Substitutions in a nanobody against a Bacteroidales DUF3791 protein

The target was a DUF3791 domain-containing protein from Bacteroidales, possibly a single domain of it, with this sequence: MSEDGKMAMQANKSANVIKAICELYGVSLQEAVDAYYQSDTSELIEDGVADLQCRSDKYLATIIWEEHNEGKRIY

The site was a largely helical surface with adjoining loops, where acidic side chains lay among nonpolar and aromatic ones. The binder was a 123-residue nanobody (VHH), which started as: QVQLVESGGGLVQAGGSLRLSCAASGATSSLLRITWFRQAPGKEREFVAAVNLRSGSTTYLPSVKGRFTISRDNAKNTVYLQMSSLKPEDTAVYYCGGRDILAPPGTGLYSYWGQGTQVTVSS

This is the structural model for those sequences.
């Protein structure tokens, strides 16, 4: 895969995960963008750690949303 | 599989300090994050502080920010919670939780838990 193809796939992946956050949790685009980019998980996706970029958009959205709410959550 | 063991709890007077340790063993390369929680009698367990083991980024419960510091020693696979200016309302059992890089969906982020260490702050 070319370097330009990798960059396009990575840009599409983040957009698709953010879209999945919106769809699953009914939140605004801005809230989903904030959740994504504030997460530890988005760094792992972009760095290709443990092939996380290959996991489904819905799985990643779920993990990111749980991460975003961690400090507000009662365990 | 990862084991987490807390230590460092005890009895201390208000205004005092304690350092808690969360020692991790086993397949620790799978851990992304170590988080301290606490639970007082009759209350729900609450988040206290977290450290990302990859980036070093930290997050704190607002009521402890400025008083507690979470840190890590990668060589020892140990995360510390330095607690200062302790108040009676900090009395609780303190737990560390471990999040895997590949967290299971749908049940929360933490796959591993310690047994807890008691912190008691007397007035």
């Amino acid at each position: 895969m070319s370097e330009d193809g990798k960059m396009a796939m990575q840009a599409n992946k983040s957009a698709n995960v953010i879209k999945a956050i919106c769809e699953l949790y009914g939140v605004s685009l801005q809230e989903a963008v904030d959740a994504y980019y504030q997460s530890d998980t988005s760094e792992l996706i972009e760095d290709g750690v443990a092939d996380l970029q290959c996991r489904s958009d819905k799985y990643l959205a779920t993990i990111i949303w749980e991460e975003h709410n961690e400090g507000k959550r009662i365990y | 599989q990862v084991q987490l063991v807390e230590s460092g709890g005890g009895l201390v007077q208000a205004g005092g300090s304690l350092r808690l340790s969360c020692a991790a063993s086993g397949a620790t390369s799978s851990l992304l994050r170590i988080t301290w929680f606490r639970q007082a009698p009759g209350k729900e367990r609450e988040f206290v502080a977290a450290v990302n083991l990859r980036s070093g980024s930290t997050t704190y419960l607002p009521s402890v920010k400025g008083r507690f510091t979470i840190s890590r020693d990668n060589a020892k696979n140990t995360v510390y919670l330095q607690m200062s200016s302790l108040k009676p309302e900090d009395t609780a059992v303190y737990y560390c939780g471990g999040r895997d890089i590949l967290a299971p969906p749908g049940t929360g982020l933490y796959s591993y838990w310690g047994q807890g260490t008691q912190v008691t702050v007397s007035s």

Residues are numbered sequentially along each chain, not by an antibody scheme. All structures and effects on binding described here were computed, and none was measured.

1. R54->E in CDR2 and I101->Y in CDR3 lowered computed binding relative to the starting design. R54 had lain against target L44 and formed a salt bridge with target D47, while I101 had touched target V49. The variant could not be placed reliably, so its contacts were unknown. A glutamate may have repelled target D47, or tyrosine may have been too bulky, but the two effects were not separated.

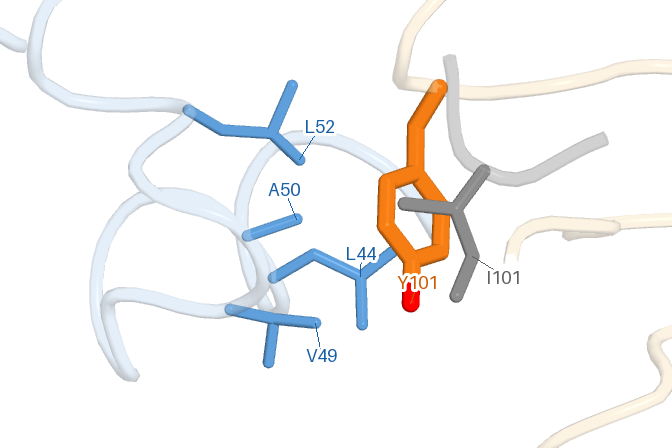
I101->Y near target L44, V49, A50 and L52, with the old side chain gray, the new one orange and target residues blue. In every panel, a dashed line is a polar contact in that particular model; the discussion ignores those that don't recur across predictions.

2. With L109->F and Y110->K in CDR3, computed binding went down. L109 had rested on target I63, E66 and E67. Y110 had hydrogen-bonded to target E70 and lain against both it and target Y75. No dependable pose emerged. Lysine offered a complementary charge, but losing one ring and adding another next door may have spoiled the fit.

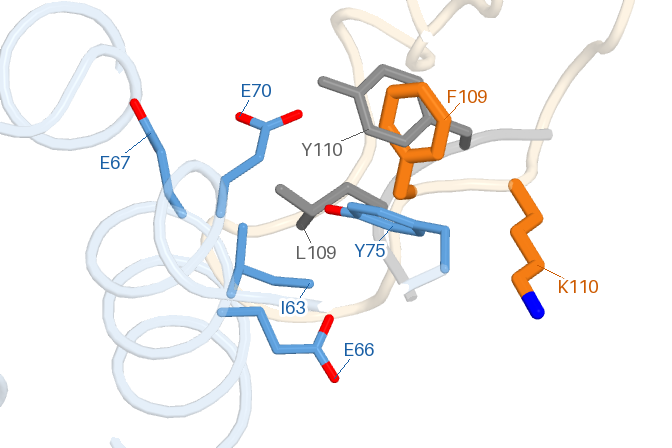
L109->F and Y110->K, overlaid on the earlier pose, with target I63, E66, E67, E70 and Y75.

3. N52->Y in CDR2 reduced computed binding, leaving the starting design as the running best. The small amide of N52 had sat against target D40 and hydrogen-bonded to it. The new arrangement was uncertain, but a much longer side chain probably could not make that short-range bond.

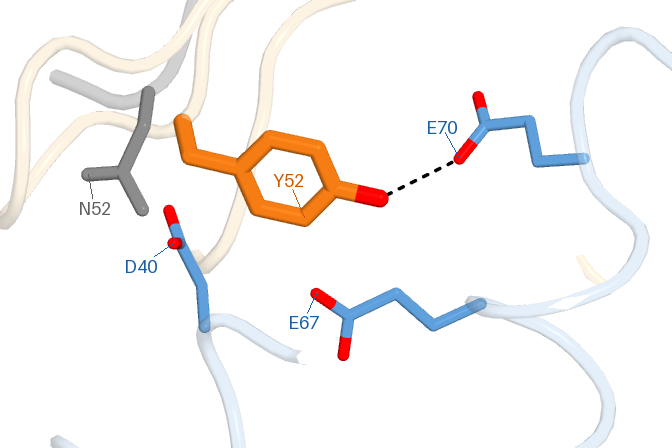
N52->Y with target D40, E67 and E70.

4. P104->L and T107->G in CDR3 left computed binding about the same, and neither was kept. Proline and leucine alike only grazed target I63. T107 had brushed target E66 and R73, whereas glycine made no persistent contact. These side chains apparently contributed little in this design.

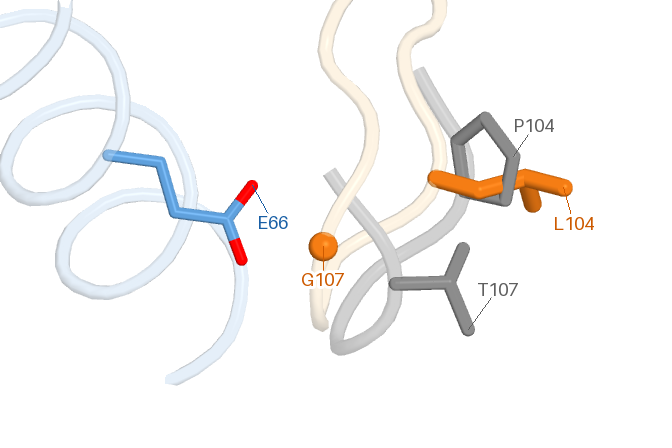
P104->L and T107->G with target E66.

5. After L102->I and G106->N in CDR3, computed binding went up, and this design became the running best. L102 had leaned on target L52, while I102 lay against target A50 and R55. G106 had only skimmed target T62 and E66, but N106 made a backbone hydrogen bond to E66. The backbones of binder T107 and G108 also bonded to that glutamate, and binder W113 gained contact with target Y75. The loop seemed to have settled around the carboxylate, a group well suited to accepting several backbone hydrogen bonds. This design alone could not divide the credit between the substitutions.

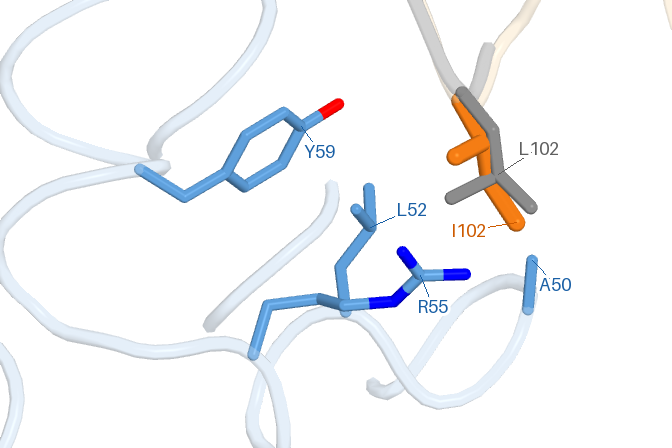
L102->I with target A50, L52, R55 and Y59.

6. R33->Y in CDR1 and R54->Y in CDR2 raised computed binding, and both were carried forward. R33 had formed salt bridges with target D40 and E70, whereas Y33 pressed against D40 and hydrogen-bonded to it. R54 had paired with target D47 and touched target V49. Y54 spread across target E43, L44, D47 and V49, with a hydrogen bond to D47. A ring bearing a hydroxyl plausibly suited this mixed patch, although neither tyrosine was tested alone. Elsewhere, binder F47, P62 and I101 gained contacts with target I74, Y75 and L52, respectively. Binder F37 and R45 left target Y75, and binder E44 left target I74.

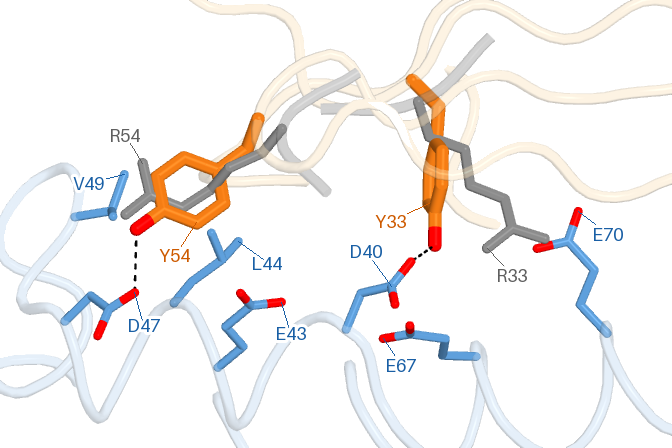
R54->Y and R33->Y with target D40, E43, L44, D47, V49, E67 and E70.

7. The reversion I102->L sent computed binding sharply down. Isoleucine had fitted against target A50 and R55, and with leucine the complex had no reliable pose. The two side chains are isomers, so the result pointed to shape: branching next to the backbone may have suited this surface or steadied the loop. I102 stayed in the running best.

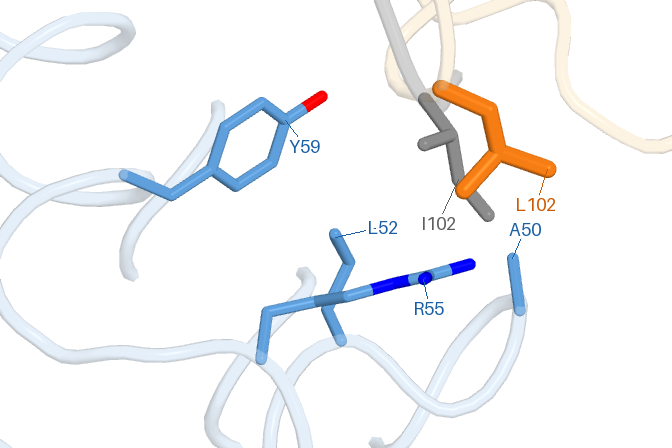
I102->L with target A50, L52, R55 and Y59.

8. S55->E in CDR2 and R99->L in CDR3 caused a large drop in computed binding. S55 had made only glancing contact with target E43, but R99 had supplied a hydrogen bond to target T41 and a salt bridge to target E67. The new contacts could not be assigned. Leucine can make neither polar interaction, and the glutamate added negative charge near an acidic residue, so either could have been responsible.

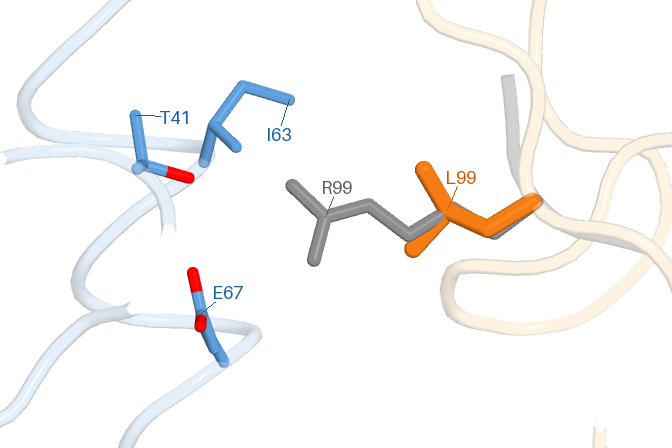
R99->L, overlaid on the earlier pose, with target T41, I63 and E67.

9. With Y33->H alone in CDR1, computed binding rose, giving a new running best. Histidine kept the hydrogen bond to target D40 without tyrosine's packing against it, and binder R99 gained close contact with target E67. The smaller ring may have preserved the useful bond while giving its neighbors more room.

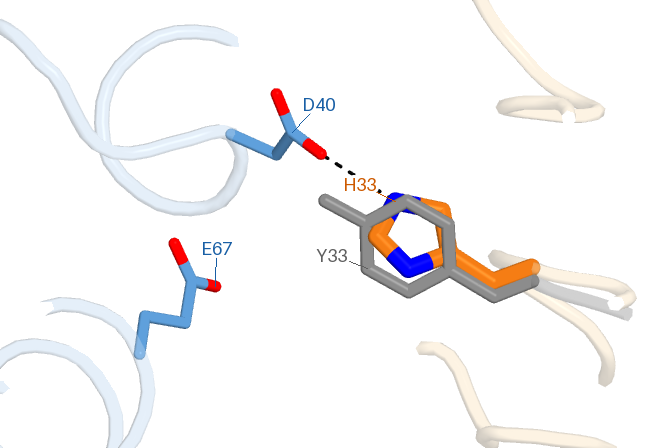
Y33->H with target D40 and E67.

10. When N106->K, L109->T and Y110->F were combined in CDR3, computed binding fell steeply. In the running best, N106 had bonded through its backbone to target E66, L109 had covered target E66 and E67, and Y110 had rested on target E70. The variant's position was unresolved. Threonine offered less nonpolar surface and phenylalanine lacked a hydroxyl, but no single substitution could be blamed.

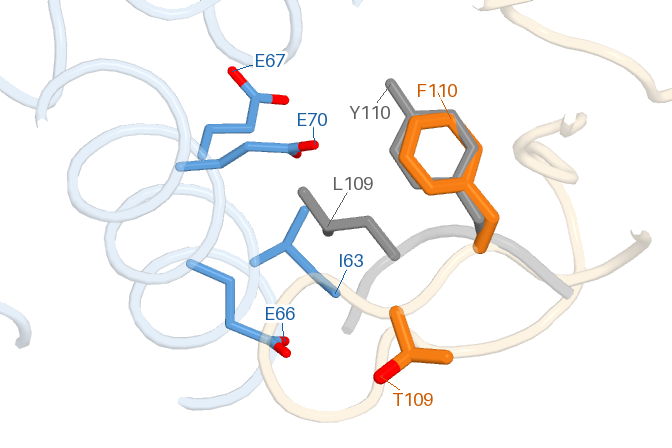
L109->T and Y110->F, overlaid on the earlier pose, with target I63, E66, E67 and E70.

11. Y54->P in CDR2, with N106->Y and L109->T in CDR3, took computed binding far down. No trustworthy pose was obtained. Proline could hardly have replaced the tyrosine's reach across target E43, L44, D47 and V49, or its hydrogen bond. The other two substitutions may have disturbed the loop over target E66 and E67. L109->T had now appeared in two poor designs, though never by itself.

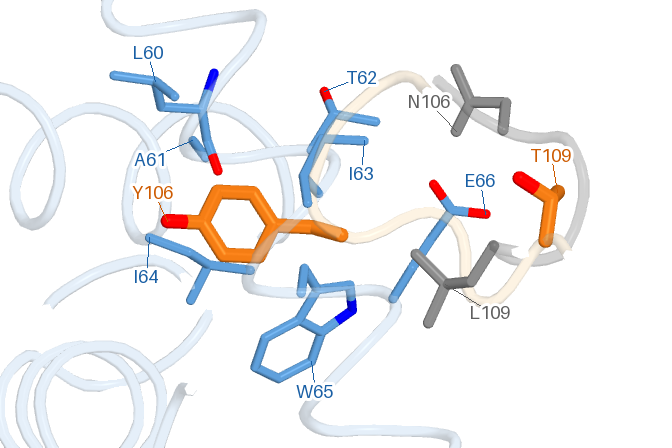
N106->Y and L109->T, overlaid on the earlier pose, beside target residues L60 through E66.

12. L32->F in CDR1, with D100->P and T107->S in CDR3, moved computed binding up, and all three entered the running best. L32 had touched only target L44, while the larger F32 also reached target D40 and T41. Binder position 100 had no lasting target contact before or after, and S107 retained the backbone bond to target E66. Binder H33 gained packing on target D40, while packing was lost between binder F47 and target I74 and between binder R99 and target E67. The broader ring was the most visible explanation, but proline could also have helped by stiffening the loop or removing a negative charge.

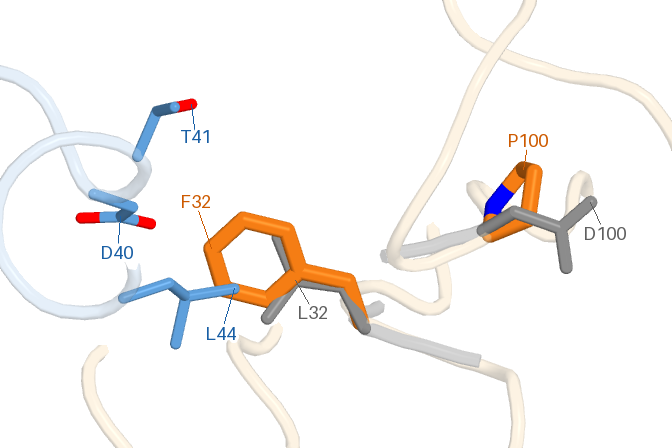
L32->F and D100->P with target D40, T41 and L44.

13. R99->H and G108->R in CDR3 greatly lowered computed binding. R99 had linked target T41 and E67, and the G108 backbone had bonded to target E66. The new pose was too uncertain to interpret. Histidine, shorter and mostly neutral, was probably a poor partner for the salt bridge, and replacing glycine may have strained the loop's turn.

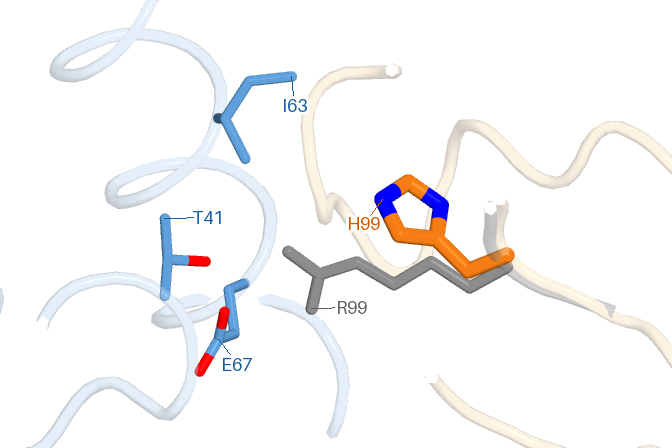
R99->H, overlaid on the earlier pose, with target T41, I63 and E67.

14. H33->R and N106->G restored two starting residues, and computed binding went down by a wide margin. H33 had touched and hydrogen-bonded to target D40, whereas R33 formed salt bridges with target D40, E67 and E70. G106 kept the backbone bond to target E66, and binder R45 regained target Y75. However, binder F32 lost target T41, and binder Y54 lost its contact with target E43 and its hydrogen bond to target D47. Arginine may have shifted the binder at the expense of these rings, or glycine may have loosened CDR3. The added salt bridges evidently did not compensate.

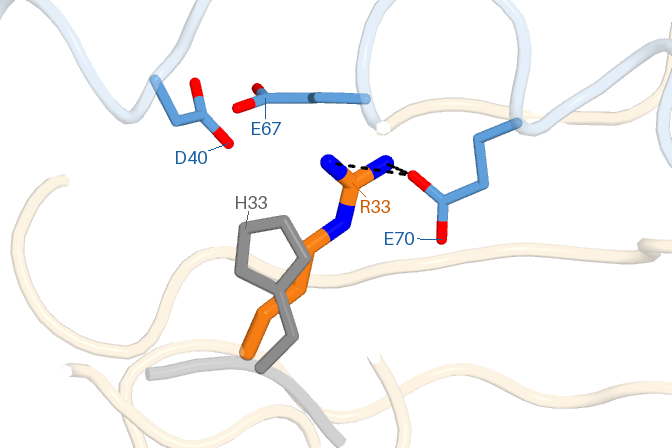
H33->R with target D40, E67 and E70.

15. With F32->H in CDR1 and P105->N in CDR3, computed binding dropped heavily. F32 had covered target D40, T41 and L44, and P105 had sat against target Y59 and T62. No firm placement was found for the variant. Both substitutions put polar groups where nonpolar rings had fitted, which may have weakened the packing.

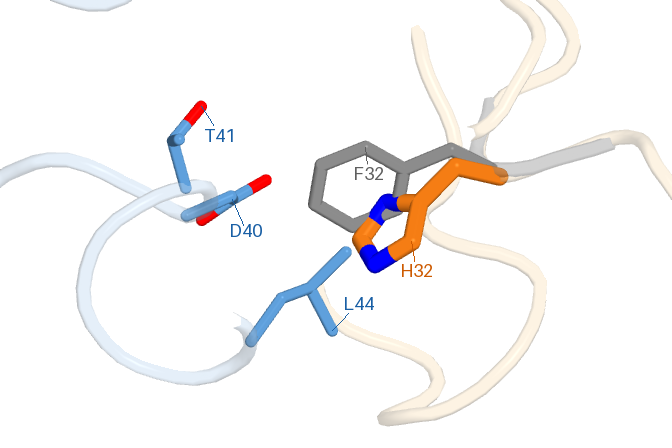
F32->H, overlaid on the earlier pose, with target D40, T41 and L44.

16. I102->Q in CDR3 put computed binding far below that of the running best. I102 had nestled against target A50 and R55, and glutamine's contacts could not be determined. Together with the leucine result, this suggested a preference for a nonpolar side chain branched close to the backbone.

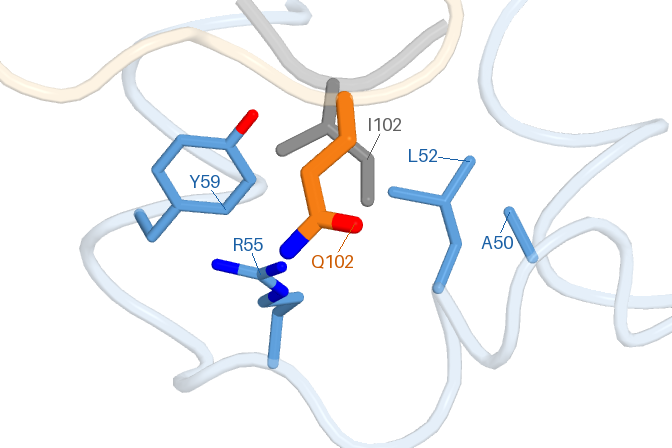
I102->Q, overlaid on the earlier pose, with target A50, L52, R55 and Y59.

Design 12 was the best overall, with computed binding far above the start. It carried L32->F, R33->H, R54->Y, D100->P, L102->I, G106->N and T107->S, and its interface was predicted with confidence. Its sequence was: QVQLVESGGGLVQAGGSLRLSCAASGATSSLFHITWFRQAPGKEREFVAAVNLYSGSTTYLPSVKGRFTISRDNAKNTVYLQMSSLKPEDTAVYYCGGRPIIAPPNSGLYSYWGQGTQVTVSS

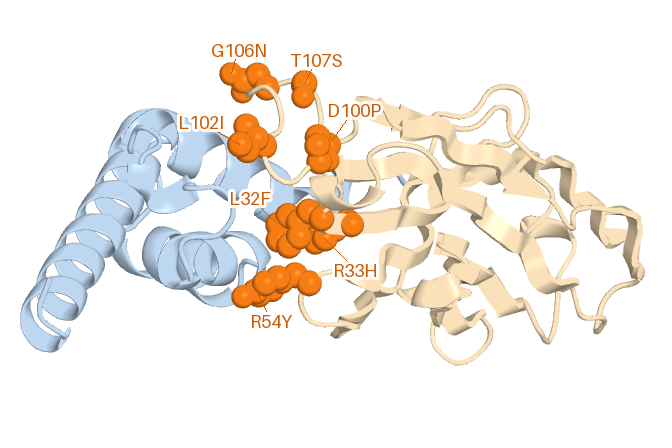
The whole final complex, with the target pale blue, the binder pale orange and side chains that differ from the start as orange spheres.

In CDR1 and CDR2, the predictions favored rings and compact hydrogen-bonding groups. Binder F32 lay over target D40, T41 and L44, and binder Y54 covered the mixed patch around target L44 and D47. Binder H33 and N52 both bonded to target D40, and each was preferred to tyrosine in a single substitution.

In CDR3, the clearest preference was for isoleucine at 102, against target A50 and R55. The favored design also kept a long, positive R99 for target T41 and E67, nonpolar I101, P105 and L109 against target V49, Y59 and I63, respectively, and aromatic Y110 at target E70. The binder's backbone supplied hydrogen bonds from A103 to target Y59 and from residues 106 to 108 to target E66.

The predictions argued against leucine or glutamine at binder position 102 and tyrosine at 52. Less directly, since these came in combinations, they disfavored replacing R99, adding glutamate to CDR2, and making positions 32, 105 or 109 polar. Although the site was acidic, designs that added positive side chains lost computed binding, and close fit with well-placed hydrogen bonds appeared to count for more than extra salt bridges.